The problem at this site on thioredoxin is that greasy and polar chemistry sit side by side. A tryptophan and several small hydrophobic residues lie among acidic, basic and amide side chains, so a binder has to cover nonpolar surface without leaving polar groups unpartnered. All structures and binding effects here are computed, and none is measured.

Target: MSEQIKHISDASFEQDVVKSDKPVLLDFWAEWCGPCKMIAPILDEVAKDYGDKLQIAKINVDENQATPAKFGVRGIPTLILFKNGAVAAQKVGALSKSQLTAFLDSHL

Starting antibody Fv: VH: EVQLQQSGAELVRPGASVKLSCTASGFTITSNQMHWVKQRPEQGLEWIGRIFASVGFTEYDPSFQGKATITADTSSNTAYLELSSLTSEDTAVYYCTRYGNTGNRRLDYWGQGTSVTVSS VL: DIQMTQSPASLSASVGETVTITCRASGNVHKRLAWYQQKQGKSPQLLVYNANTLADGVPSRFSGSGSGTQYSLKINSLQPEDFGSYYCQHVLLIDGITFGGGTKLEVK

Predicted structure:
Amino acid sequence: MSEQIKHISDASFEQDVVKSDKPVLLDFWAEWCGPCKMIAPILDEVAKDYGDKLQIAKINVDENQATPAKFGVRGIPTLILFKNGAVAAQKVGALSKSQLTAFLDSHL
Amino acid sequence: EVQLQQSGAELVRPGASVKLSCTASGFTITSNQMHWVKQRPEQGLEWIGRIFASVGFTEYDPSFQGKATITADTSSNTAYLELSSLTSEDTAVYYCTRYGNTGNRRLDYWGQGTSVTVSS
Amino acid sequence: DIQMTQSPASLSASVGETVTITCRASGNVHKRLAWYQQKQGKSPQLLVYNANTLADGVPSRFSGSGSGTQYSLKINSLQPEDFGSYYCQHVLLIDGITFGGGTKLEVK
């Protein structure tokens, strides 16, 4: 079983996020986004630290445009925390690990 | 063959509303985005908005908020553009166009256009 | 939202000439830029997408180039059927969607 980050699509969003049995932190990213690459290793660490408390997922906004549009994502990286299929909190921009941990701990 | 067939020309009075249609063949609108574009006489292209028919989400250029309403009927594979409170500024040709799938990030097929004339 | 500034607004040229039309974005569009041709009384037709990829059936005398905020459409050895209007458009949809103001290419 995996603390691994799940790569999702517009087609899989319902199953992977809305119907998830645990909270999902969804990272909106693109290959051309430098700050997105800076937070990628931080997301790997957090996935391990939070274990079964959290699923981290990523959606590439170049390849998947319906989900970013639905949630009003206009800047990347954007992190949206989903709980029980609904938006619980969000942050725009790159975060340090301590900022991300504080964000998660206040909304989990 | 991919085709977008738009409804016929409209001559309407100021203050009225009009609803234009765009019927797709050769693809399903639920697997694509449908976009609407305005072109006034002797002027350029203005993006109006789009619909993601699969999820019912619409997005508009700010200048068309309150003027345009985009809807879709997935059973008839048809997108619609409704324009309200018509004025002479709404006299234009209106195009529907398809946004291609992943890897095809462009407006690759266009309808023939629908002419709307707002006159007294 | 990203604005597109297209130049020149009009251009007169003779058959056989080479012309270049430019498009400047107010922010980086990461080569998510398309070019369209519109002949008098007709619908727009796609020429180039992803900055430099020709659409199917477009003659090789057309070429697109550019990156970041600066993009160009070049037409080598103009033919009589090339006269009409040309529009750029960014298709990085998470920052909005806009067309350039257009370039009317006229025979002279």

Numbering runs sequentially along each chain. Antibody residues are labelled heavy-chain or light-chain, and the baseline is the best design so far.

## Variant 1: heavy-chain R105N, light-chain H30L

Heavy-chain R105 pairs with target E63 and hydrogen-bonds to the D62 backbone, while light-chain H30 rests on target W32. The model suggests that these edits lower affinity. No reliable pose emerges, but asparagine cannot replace arginine's charge or reach, which may contribute.

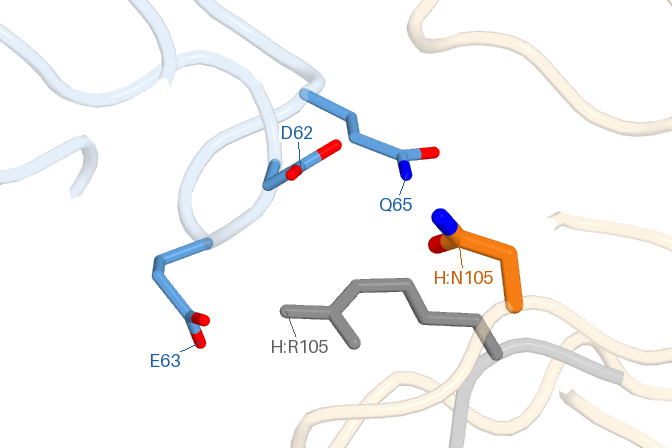
Heavy-chain R105N is overlaid on the earlier pose near target D62, E63 and Q65, with the old side chain gray, the new one orange and the target blue. Here and below, any dashes link polar atoms that lie close in one sampled model; the text follows the consensus of the predictions, so the two can differ.

## Variant 2: heavy-chain F52Y, light-chain R32K and I94N

Heavy-chain F52 lies against target Q65, A66 and A69. Light-chain R32 pairs with target D62, and light-chain I94 touches target V61 and R74. The predicted effect on binding is detrimental. The placement is uncertain, though adding polar groups at two packing positions could be costly.

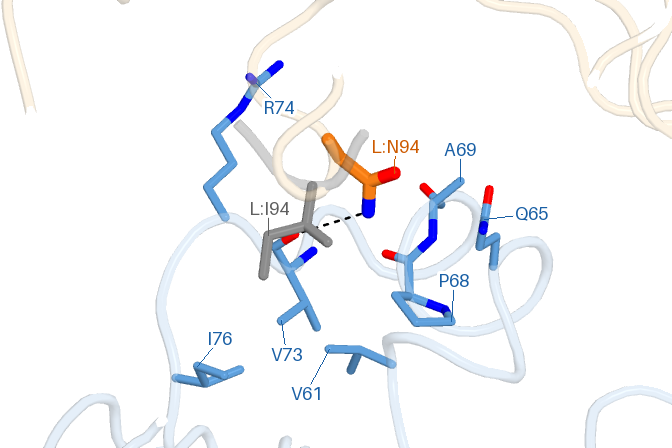
Light-chain I94N is shown with target V61, V73, R74 and neighbors.

## Variant 3: heavy-chain F52Q and F57I, light-chain R32Y

The heavy-chain phenylalanines cover the target helix from Q65 to K70, and light-chain R32 supplies the charge facing target D62. With these edits, predicted binding comes out far weaker than the baseline. There is no trustworthy pose, but losing both rings and a salt bridge is a plausible cause.

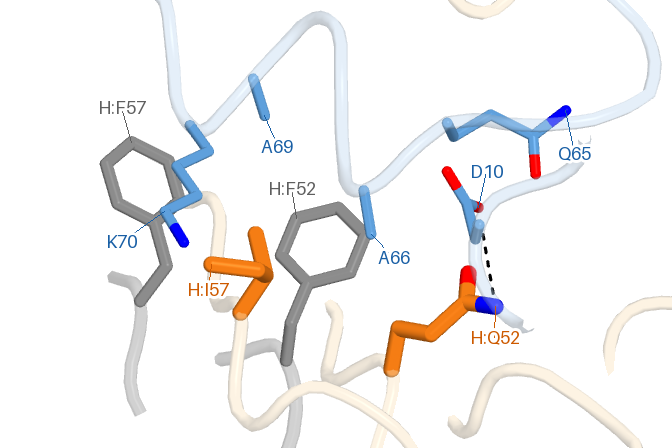
Heavy-chain F52Q and F57I are shown with target Q65, A66, A69 and K70.

## Variant 4: heavy-chain F52A and G103N

Heavy-chain F52 covers target Q65, A66 and A69, whereas heavy-chain G103 only grazes target E63. The predicted verdict is a probable impairment. The model cannot place this variant confidently. Alanine may leave the helix uncovered, or the loop may need glycine's flexibility.

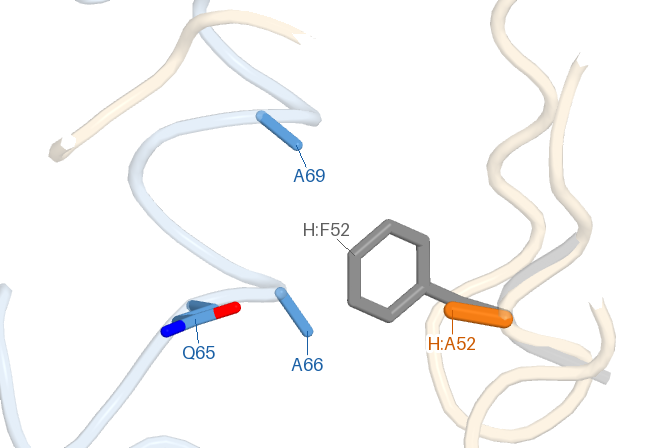
Heavy-chain F52A is overlaid on the earlier pose beside target Q65, A66 and A69.

## Variant 5: heavy-chain Q33Y, light-chain G96E

Heavy-chain Q33 hydrogen-bonds to target Q65, and light-chain G96 has no lasting contact. The model suggests that the pair reduces affinity. With no dependable pose, one guess is that tyrosine is too bulky to preserve the amide pairing.

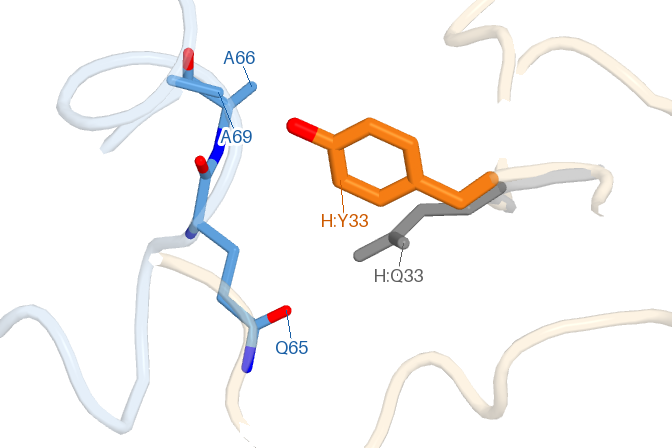
Heavy-chain Q33Y is overlaid on the earlier pose near target Q65, A66 and A69.

## Variant 6: heavy-chain Q33Y and E59Q, light-chain L92N

Heavy-chain Q33 partners target Q65, heavy-chain E59 pairs with target R74, and light-chain L92 touches target W32. The computed effect on binding is unfavorable, and the pose is unresolved. Both variants containing heavy-chain Q33Y fall short, but neither isolates it.

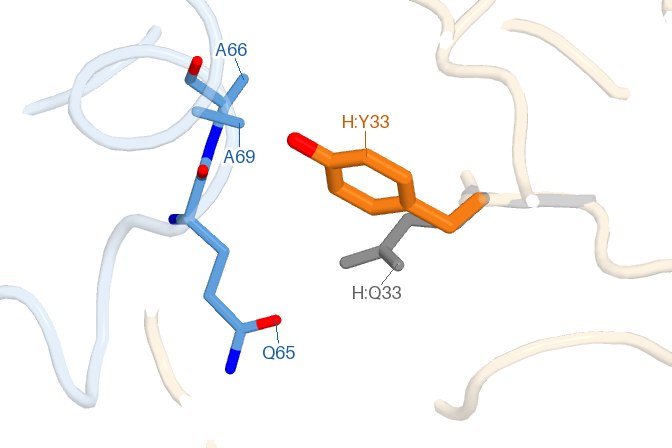
Heavy-chain Q33Y is superimposed on the earlier pose beside target Q65, A66 and A69.

## Variant 7: heavy-chain Y99L, light-chain L93D

Both original residues lean on target Q65, and the light-chain L93 backbone hydrogen-bonds to target R74. With these edits, modelled binding is weaker than the baseline. No firm pose results, though a carboxylate near target V61 would probably be expensive to bury.

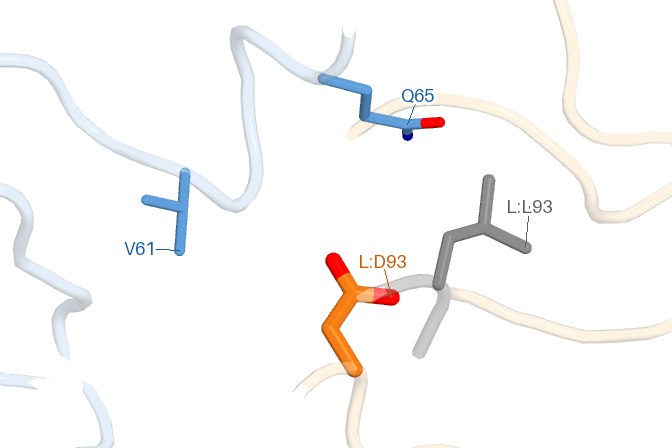
Light-chain L93D is shown with target V61 and Q65.

## Variant 8: heavy-chain V55Y

Heavy-chain V55, in CDR-H2, makes no steady contact. The prediction is a probable improvement, and this becomes the baseline. Tyrosine packs against target D10 and A66 and hydrogen-bonds to the A11 backbone. Its length and hydroxyl apparently reach surface that valine cannot.

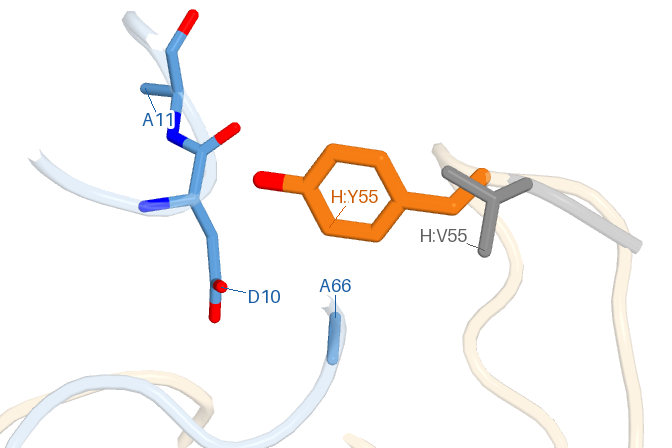
Heavy-chain V55Y is shown with target D10, A11 and A66.

## Variant 9: light-chain R32K, L93F and I97W

Light-chain R32 pairs with target D62, light-chain L93 touches target Q65, and light-chain I97 has no stable contact. The model suggests that the trio raises affinity, so all are carried forward.

Lysine keeps the salt bridge, and the new tryptophan just brushes target Q65. Phenylalanine spreads across target W32, V61, Q65 and I76. That largely nonpolar patch is the likeliest source of the gain, although the edits are not separated here.

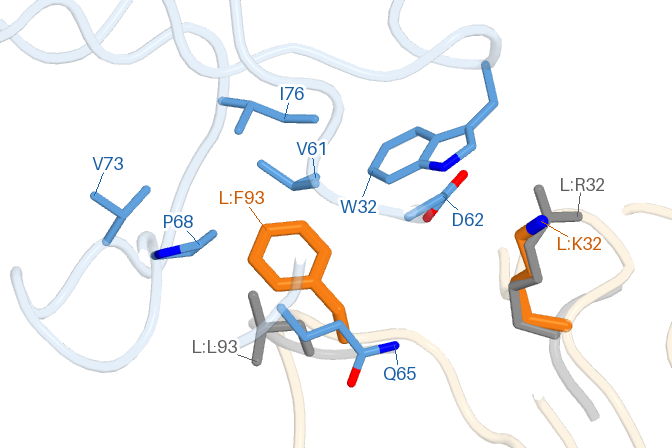
Light-chain L93F and R32K are shown with target W32, V61, D62, Q65 and I76.

## Variant 10: light-chain L92M and I94Y

Light-chain L92 sits against target W32, and light-chain I94 against target R74. The predicted effect on binding is favorable, and both edits stay.

Methionine keeps the W32 contact, while tyrosine packs on R74 and hydrogen-bonds to it through its own backbone. Light-chain D95 replaces heavy-chain E59 as that arginine's salt-bridge partner. A closer CDR-L3 fit may explain the gain.

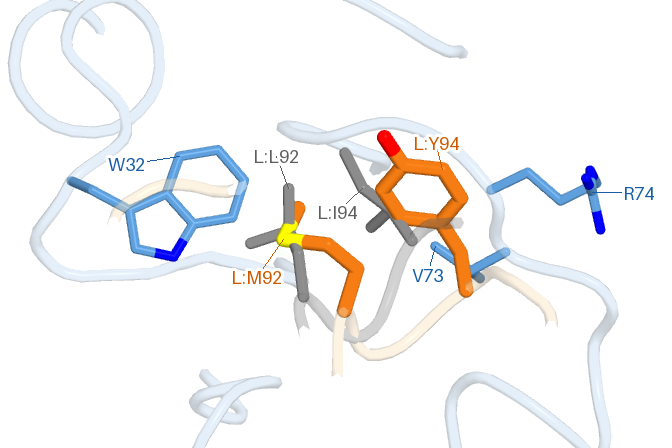
Light-chain I94Y and L92M are shown with target W32, V73 and R74.

## Variant 11: light-chain D95G and G96P

Light-chain D95 pairs with target R74, and light-chain G96 has no regular contact. With these edits, predicted binding comes out stronger, giving a new baseline.

The glycine backbone hydrogen-bonds to R74 as the light-chain Y94 bond disappears, and light-chain D1 takes over the salt bridge. Proline makes no steady contact, so it may help shape the loop instead.

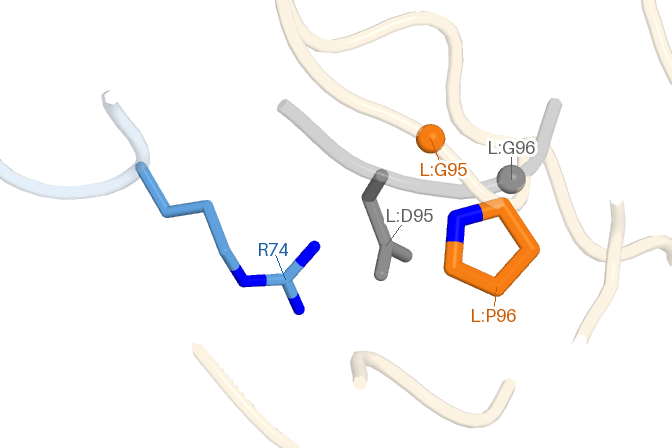
Light-chain D95G and G96P are shown with target R74.

## Variant 12: light-chain F93L

Light-chain F93 now touches target W32, V61, Q65, P68, V73, R74 and I76. The prediction for restoring leucine is a probable impairment, and a large one. Leucine retains only V61 and P68. This edit isolates the position and suggests that hydrophobicity alone is insufficient: the patch seems to need the broad ring.

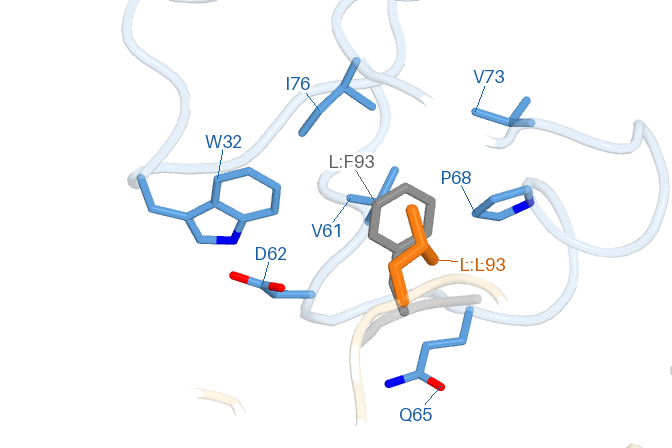
Light-chain F93L is shown with target W32, V61, P68, V73 and I76.

## Variant 13: heavy-chain F57A, light-chain V29I

Heavy-chain F57 rests on target K70, while light-chain V29 has no persistent contact. The model suggests that affinity stays about where it is, so the baseline stands. Neither replacement holds a contact, which implies that the K70 packing contributes little in this design.

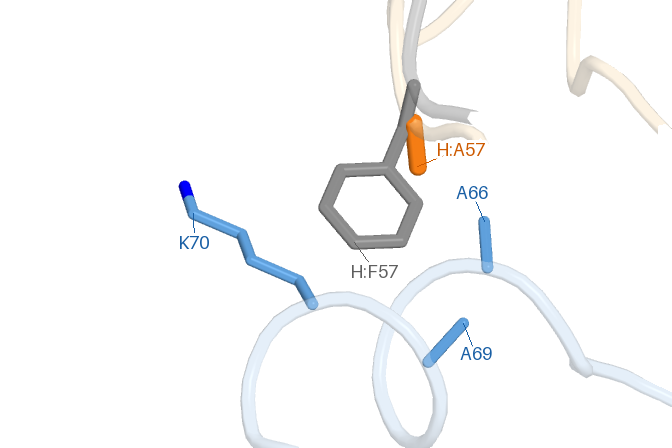
Heavy-chain F57A is shown with target A66, A69 and K70.

## Variant 14: heavy-chain Y99F, light-chain F93N

Heavy-chain Y99 hydrogen-bonds to target Q65, and light-chain F93 covers the nonpolar patch. The predicted effect is strongly detrimental. Heavy-chain F99 barely reaches Q65. Asparagine hydrogen-bonds to target D62 and the V61 backbone, but these bonds probably cannot repay the lost ring packing.

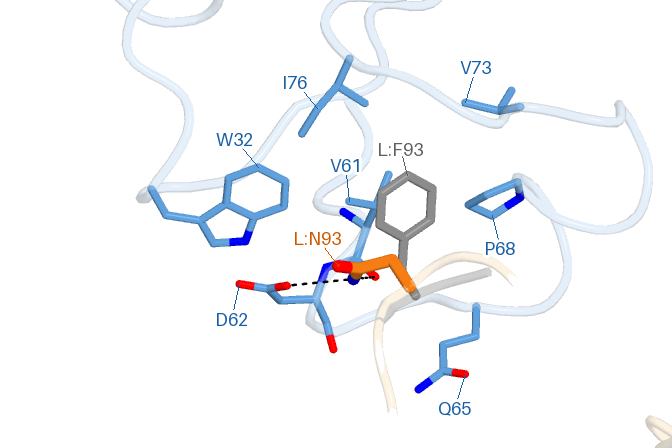
Light-chain F93N is shown with target W32, V61, D62 and I76.

## Variant 15: heavy-chain R50Q, light-chain H30V and K32Y

Heavy-chain R50 hydrogen-bonds to target Q65, light-chain H30 touches target W32, and light-chain K32 pairs with target D62. With these edits, computed binding is far weaker than the baseline.

Both new light-chain residues touch W32, and tyrosine trades the D62 salt bridge for a hydrogen bond. Glutamine loses Q65, and heavy-chain Y55 and Y99 also lose hydrogen bonds. The damage may therefore be spread across the polar network.

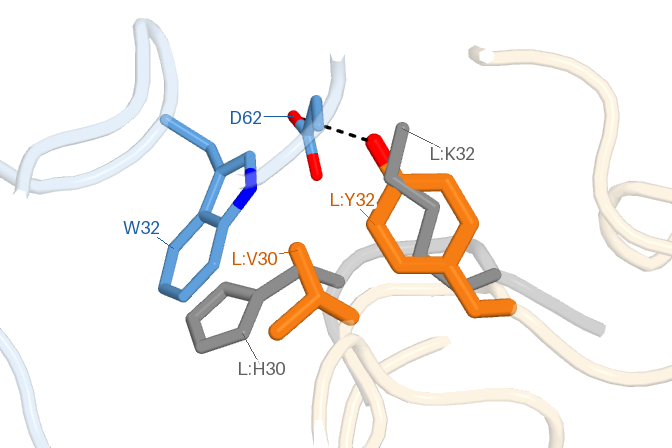
Light-chain K32Y and H30V are shown with target W32 and D62.

## Variant 16: light-chain K31N

Light-chain K31 has no steady contact. The prediction is a probable wash, and the baseline is unchanged. Asparagine also stays clear of the target, which likely explains the tolerance.

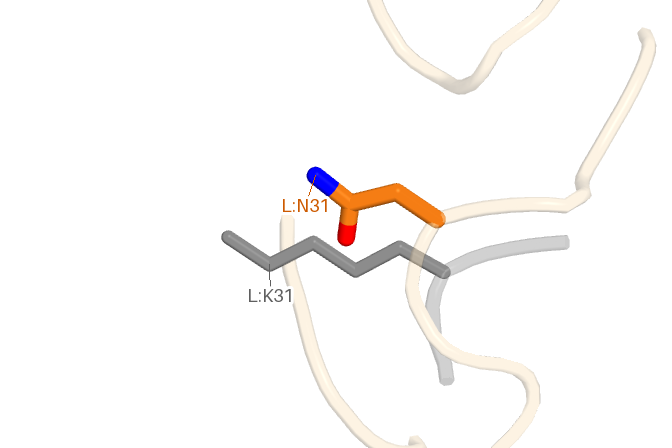
Light-chain K31N is shown with no target residue close enough to draw.

## The overall best design

Variant 11 is the best, with a confidently modelled interface and far stronger predicted binding than the start. It carries heavy-chain V55Y and light-chain R32K, L92M, L93F, I94Y, D95G, G96P and I97W.

Final sequence: VH: EVQLQQSGAELVRPGASVKLSCTASGFTITSNQMHWVKQRPEQGLEWIGRIFASYGFTEYDPSFQGKATITADTSSNTAYLELSSLTSEDTAVYYCTRYGNTGNRRLDYWGQGTSVTVSS VL: DIQMTQSPASLSASVGETVTITCRASGNVHKKLAWYQQKQGKSPQLLVYNANTLADGVPSRFSGSGSGTQYSLKINSLQPEDFGSYYCQHVMFYGPWTFGGGTKLEVK

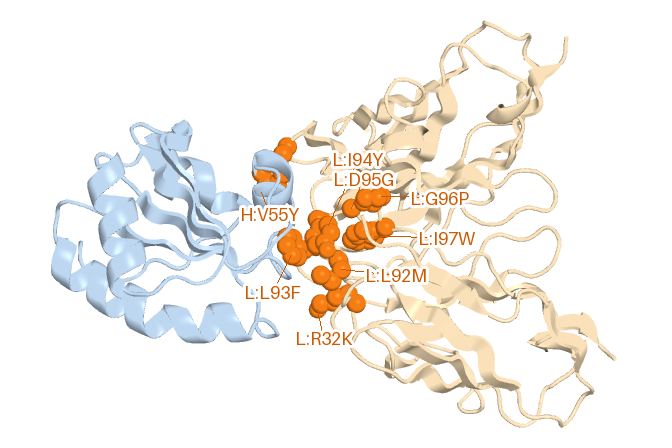
The final complex shows the target in pale blue, the binder in pale orange and the changed side chains as orange spheres.

## What this target wants

The clearest predicted preferences are phenylalanine at light-chain 93, over the patch around target W32, V61 and I76, and tyrosine at heavy-chain 55, reaching target D10 and A11.

On evidence from combined edits, the predictions also favor a positive charge at light-chain 32 for target D62, and hydrogen-bonding partners for target Q65 at heavy-chain 33, 50 and 99. The same goes for retaining heavy-chain F52 and R105, and for a CDR-L3 that offers target R74 a ring and a backbone bond, with an acid nearby.

Heavy-chain 57 and light-chain 31 look tolerant. The predictions argue against smaller or polar residues at light-chain 93 and, less certainly, against tyrosine at heavy-chain 33 or light-chain 32.